# Designing a minibinder for a ShKT domain-containing protein

Our target is a ShKT domain-containing protein from Strongylus vulgaris.

Target sequence: MMSLLLFAILLGSSLAQQAPVDNNCTDAQLKYDATAVNCEDKLSGTECENIFGKTKAEVGKDAKDREAKCFLTADKKQTSDQVKRFAILVCPKTCGFCCQTPEYNCENNHDARIDCSRVTTDMCKDSLWKPILSKDCPKTCGLCLEGVVRMATFV

Starting binder: MSEKSLKKNLKENIEDYASQLQAAKVVSEIYKDALSLKLIKKIYELLREPLDALIRAVEENIKSEKDKEELIKEVEEIKKEVEEELKKVEAKQ

Every structure and every mutation's effect that we discuss is predicted by computer, not measured.

## Trial 1: L39→F and L47→A

According to the model, L39→F with L47→A probably lowers affinity sharply, and the complex cannot be placed reliably. In the parent sequence, binder L39 nestles against target L43, E47 and I51, while binder L47 meets target L89. We might suspect crowding from the ring or a cavity from the alanine, but we cannot separate them. We drop both.

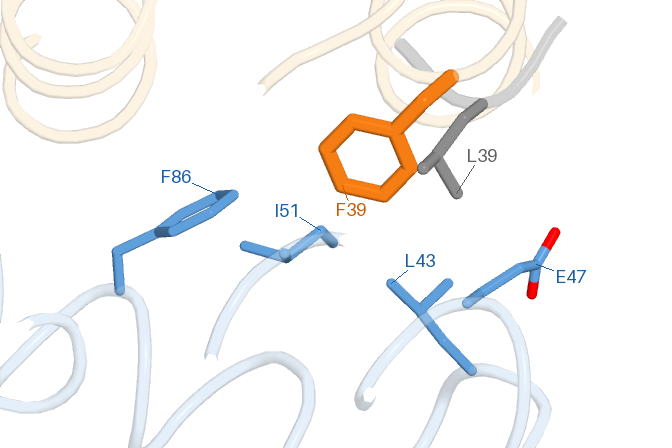
L39→F near target L43, E47, I51 and F86, with the old side chain gray, the new one orange and target residues blue. Each close-up shows one of several predicted models, with close polar atoms joined by dashes; the text goes by what most predictions agree on, which may be fewer bonds.

## Trial 2: N13→Q

The N13→Q variant is predicted to bind much like its parent. On the binder's first helix, asparagine only grazes target L145, whereas the longer glutamine hydrogen-bonds to target R150. Binder A23 loses contact with target F86, perhaps offsetting that gain. We keep asparagine.

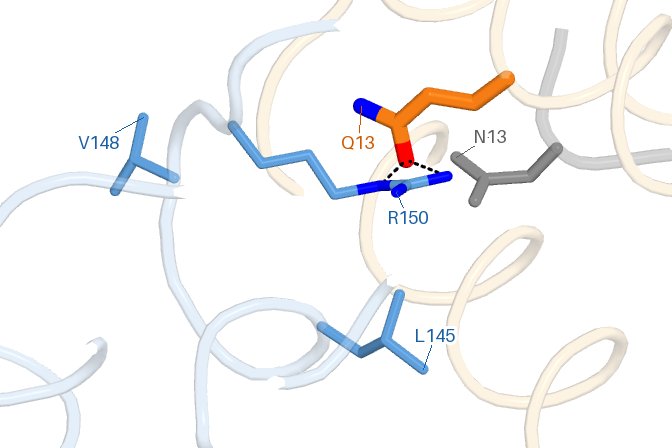
N13→Q beside target L145, V148 and R150.

## Trial 3: Y31→R

Y31→R behaves in the model as a greatly improved binder. Tyrosine rests against target K69. Arginine keeps that contact, despite the like charges, and hydrogen-bonds to the backbone of target I51. Binder A34 and L35 also gain contacts with target I51 and F86, respectively, so exchanging a rigid ring for a flexible chain may let this whole region settle. This becomes the parent sequence.

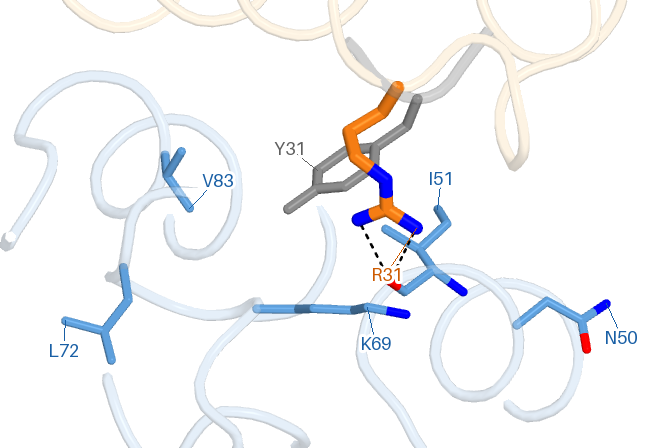
Y31→R among target N50, I51 and K69.

## Trial 4: V26→K

If we make V26→K, the binder is expected to bind far worse, with no dependable docking arrangement. Valine lies against target Q82, and a long, charged lysine may be hard to accommodate there. Valine stays.

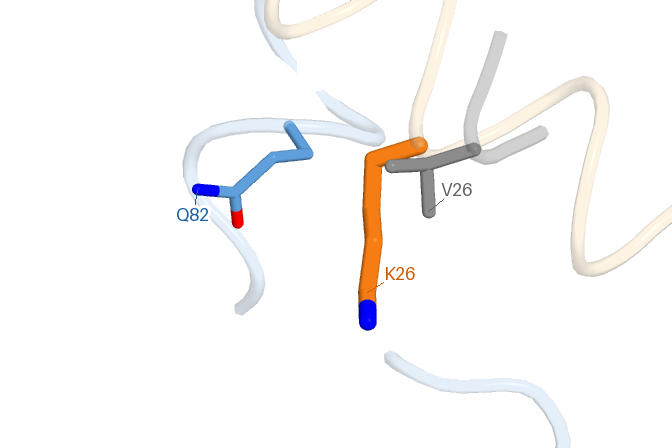
V26→K beside target Q82.

## Trial 5: Q22→E

The predicted effect of Q22→E on target engagement is negligible. Either side chain merely brushes target Q82, so the added charge apparently has little to act on. We keep the parent sequence.

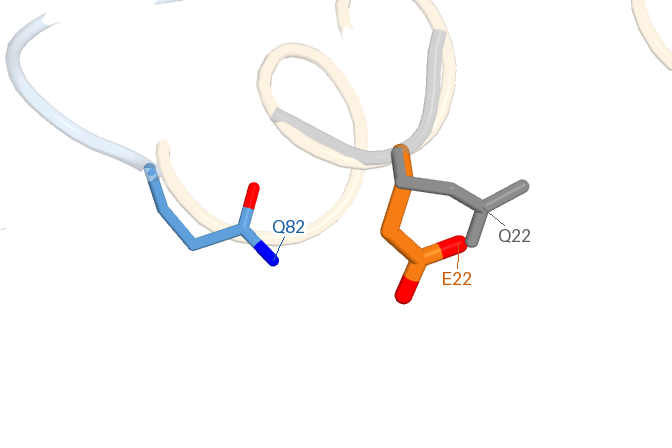
Q22→E beside target Q82.

## Trial 6: M1→T

With M1→T, the binder is expected to bind much less tightly, and the model cannot settle on a complex. Yet this terminal methionine has no lasting contact with the target, so the contacts offer no explanation. We retain methionine.

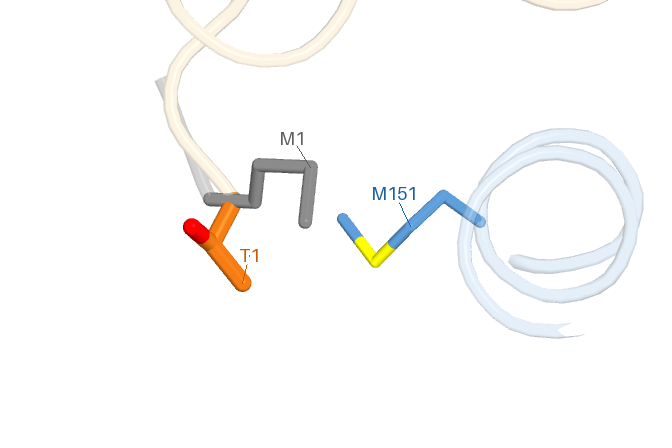
M1→T near target M151, with the variant overlaid on the parent's pose.

## Trial 7: Q20→L and E60→L

The model suggests that Q20→L with E60→L probably weakens binding severely, leaving the placement uncertain. Binder Q20 lies against target L89, while binder E60, on the second helix, has no stable partner. That makes position 20 the likelier culprit, although neither mutation is isolated. We take neither.

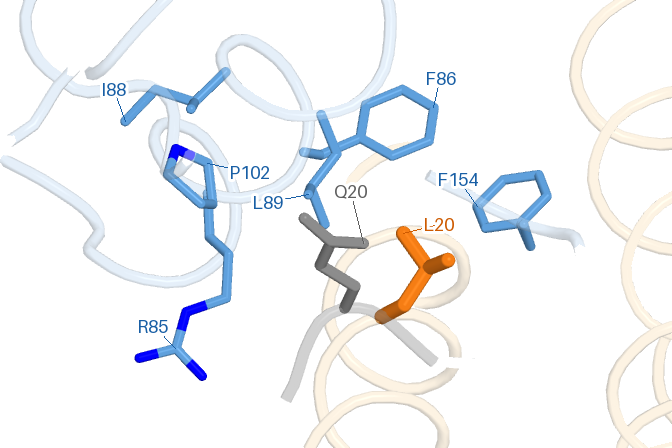
Q20→L near target R85, F86, I88 and L89.

## Trial 8: E60→M

For E60→M, the predicted interface binds about as before. Methionine reaches target A152, which glutamate does not, while binder A23 loses a backbone hydrogen bond to target Q82. So position 60 tolerates at least one hydrophobic residue, adding to our suspicion of Q20→L. We keep glutamate.

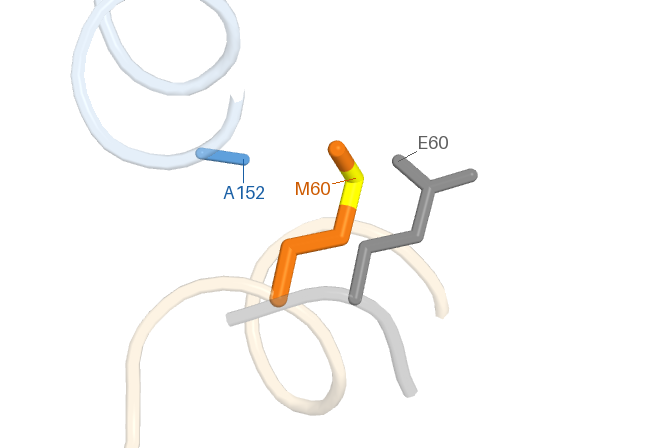
E60→M beside target A152.

## Trial 9: L6→R and L46→I

The variant combining L6→R and L46→I comes out as an improved binder in the prediction. Arginine preserves leucine's contact with target V148, presumably through its hydrocarbon stem. On the second helix, isoleucine keeps target K42 and adds target L43. Elsewhere, binder Y17 gains a hydrogen bond to target E103, and binder N61 meets target V148. We cannot divide the credit, and both mutations enter the parent sequence.

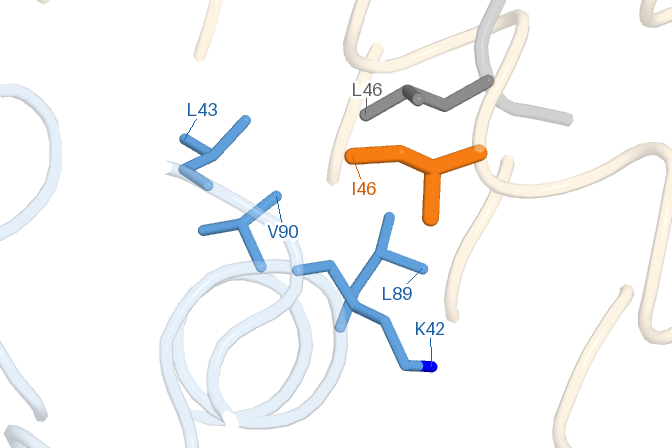
L46→I among target K42, L43, L89 and V90.

## Trial 10: V27→I and A34→G

If we introduce V27→I and A34→G, predicted binding is far worse. Isoleucine adds target V83 to valine's contact with F86, but glycine gives up alanine's hold on target I51. Farther away, binder R6 loses target V148, and binder N9 loses V148 and R150. Glycine may loosen the helix, or isoleucine may shift its seating. We discard the pair.

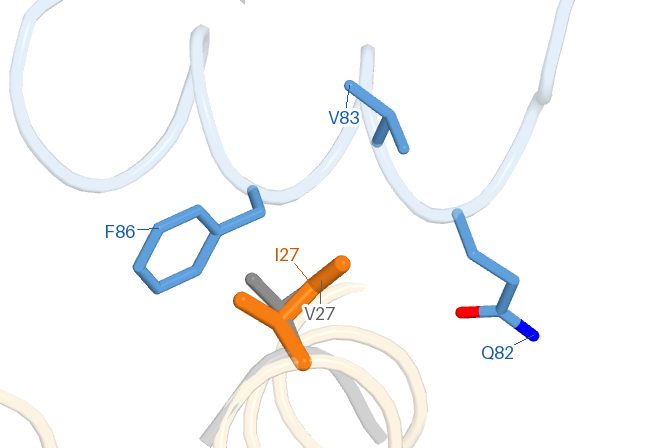
V27→I beside target Q82, V83 and F86.

## Trial 11: E12→Y and L39→F

Together, E12→Y and L39→F greatly reduce predicted engagement, and no trustworthy complex emerges. Tyrosine cannot form binder E12's salt bridge with target R150, and phenylalanine again replaces the leucine against target L43, E47 and I51. L39→F now appears in two badly compromised variants, which is suggestive, though we have not seen it alone. Neither mutation stays.

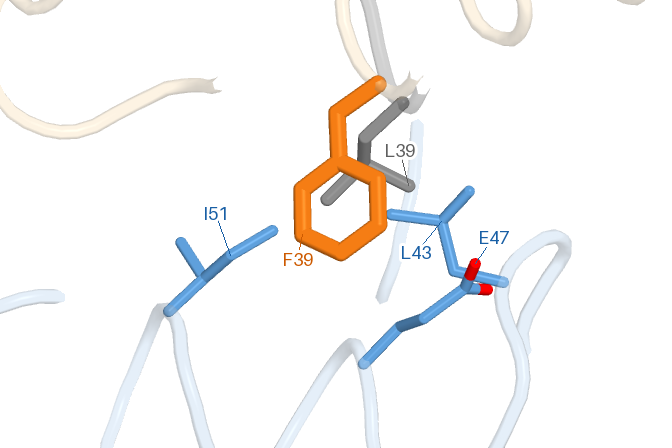
L39→F beside target L43, E47 and I51.

## Trial 12: A34→L

With A34→L, we expect the binder to bind less tightly. Alanine sits against target I51, while the larger leucine only skims target N50, I51 and K69. Binder R31 also loses its hold on target I51 and K69. The extra bulk seems to prop the surfaces apart, so we keep alanine.

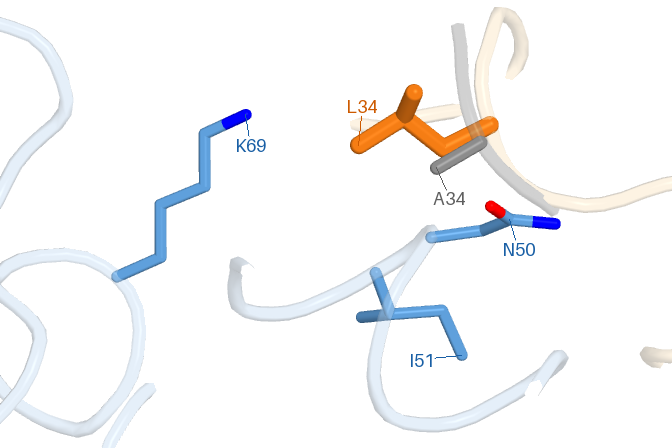
A34→L near target N50, I51 and K69.

## Trial 13: N13→F and D16→I

In the model, N13→F with D16→I probably raises affinity. In the parent sequence, binder N13 touches target L145 and hydrogen-bonds to R150, while binder D16 forms a salt bridge with that same arginine. Now phenylalanine lies among target P102, C144, L145, V148 and M151, and isoleucine meets target P102, M151, F154 and V155.

Notice the cost: those polar bonds go, along with binder E12's salt bridge and binder Y17's contacts with target E103 and L145. Burying this oily patch plausibly outweighs the losses. We carry both mutations forward, crediting them jointly.

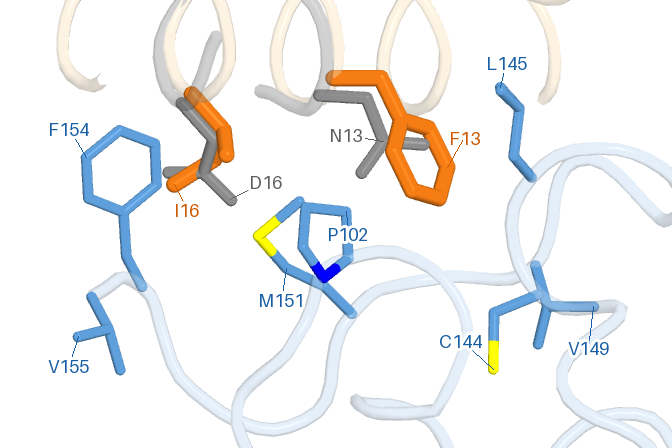
N13→F and D16→I among target P102, C144, L145, M151, F154 and V155.

## Trial 14: E15→D

For E15→D, computed binding is essentially unchanged. The shorter aspartate keeps both the charge and the contact with target F154, and binder F13's loss of target V148 seems to matter little. We keep glutamate.

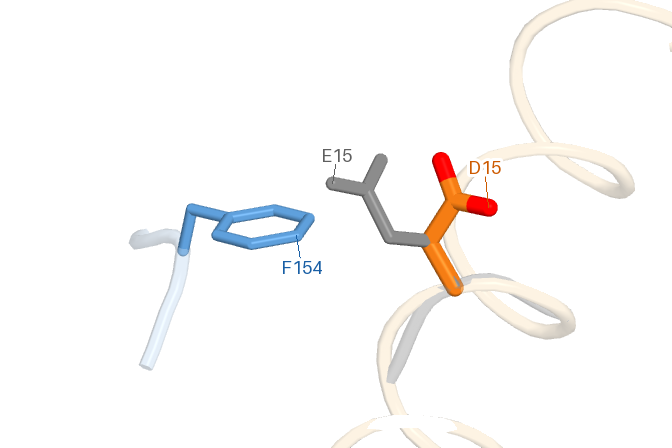
E15→D beside target F154.

## Trial 15: R31→M and L54→Y

R31→M with L54→Y behaves as a binder equivalent to its parent in the model. Methionine gives up arginine's hydrogen bond and its contact with target K69, only brushing target I51, and binder L39 loses I51 too. Meanwhile, tyrosine settles against target L145, which leucine hardly reaches, and binder E49 gains a salt bridge to target K42. Gains and losses may cancel. We adopt neither.

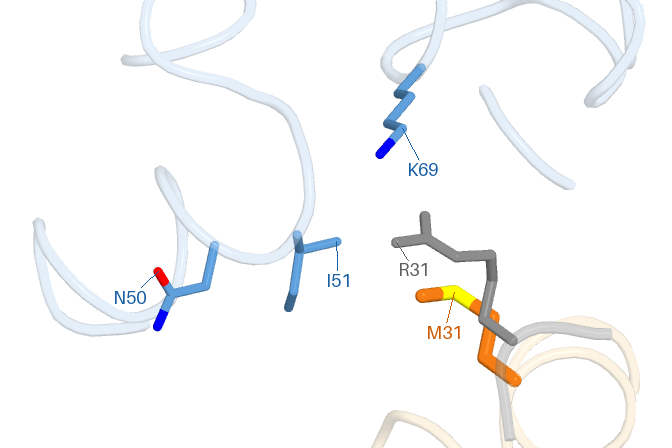
R31→M near target N50, I51 and K69.

## Trial 16: I16→V and R31→Q

If we make I16→V and R31→Q, the binder should, by prediction, bind about equally well. Valine keeps target M151 and F154 but loses P102 and V155, and glutamine finds no lasting partner. Binder L54 and A57 pick up target L145, perhaps compensating. Arginine's hydrogen bond again looks dispensable, so the earlier gain may owe much to removing tyrosine. The parent sequence stands.

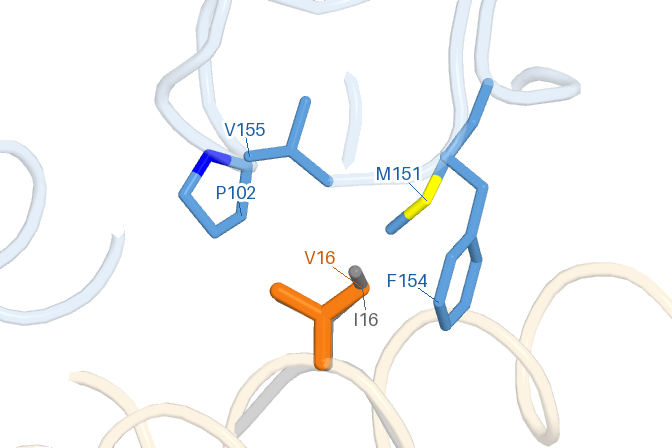
I16→V among target P102, M151, F154 and V155.

## Trial 17: A53→L

A53→L reduces predicted engagement. On the second helix, alanine scarcely reaches target L145, whereas leucine presses against L145 and E146. Binder Y17 and I46 gain contacts too, while binder R6 loses target V148. The contacts do not clearly explain the decline, though added bulk may shift the fit. We keep alanine.

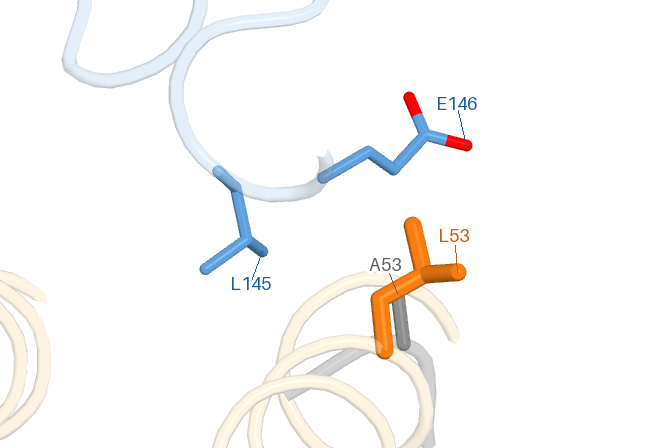
A53→L beside target L145 and E146.

## Trial 18: I46→V

With I46→V, the binder is expected to bind about as tightly. Valine keeps target K42 and L89 but loses L43. Small contact changes elsewhere run both ways, and the position appears to tolerate the missing carbon. We retain isoleucine.

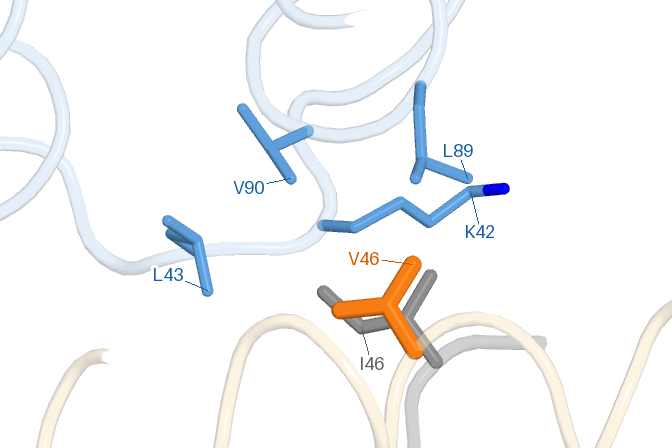
I46→V among target K42, L43, L89 and V90.

## What this target wants

Our best design comes from trial 13 and carries L6→R, N13→F, D16→I, Y31→R and L46→I. It has a confidently modelled interface and is predicted to bind far better than the starting binder.

Final binder: MSEKSRKKNLKEFIEIYASQLQAAKVVSEIRKDALSLKLIKKIYEILREPLDALIRAVEENIKSEKDKEELIKEVEEIKKEVEEELKKVEAKQ

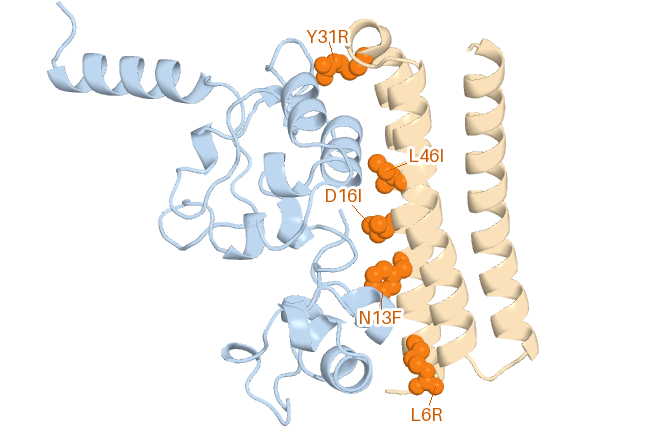
The final complex, with the target pale blue, the binder pale orange and side chains that differ from the start as orange spheres.

The predictions favor hydrophobic coverage of two target regions. On the patch around target P102, L145, M151 and F154, they favor an aromatic residue at binder position 13 paired with a branched aliphatic one at 16. Binder R6, N9 and L10 border this patch at target V148.

Along target L43, I51, Q82, F86 and L89, they favor keeping binder A23, V26, V27, L35, L39, I43 and L47 as a snug nonpolar surface, with isoleucine or valine at 46. Binder Q20 remains against target L89, and binder K42 pairs with target E47. At binder position 31, flexible arginine is preferred to tyrosine, while methionine and glutamine hold up alongside other mutations.

Finally, the predictions argue against lysine at binder position 26, leucine at 34 or 53 and, for unexplained reasons, threonine at 1. L39→F, Q20→L and A34→G are suspect, though each appears only in combination. Extra contacts alone are not enough: the model seems to reward those that leave the rest of the interface well seated.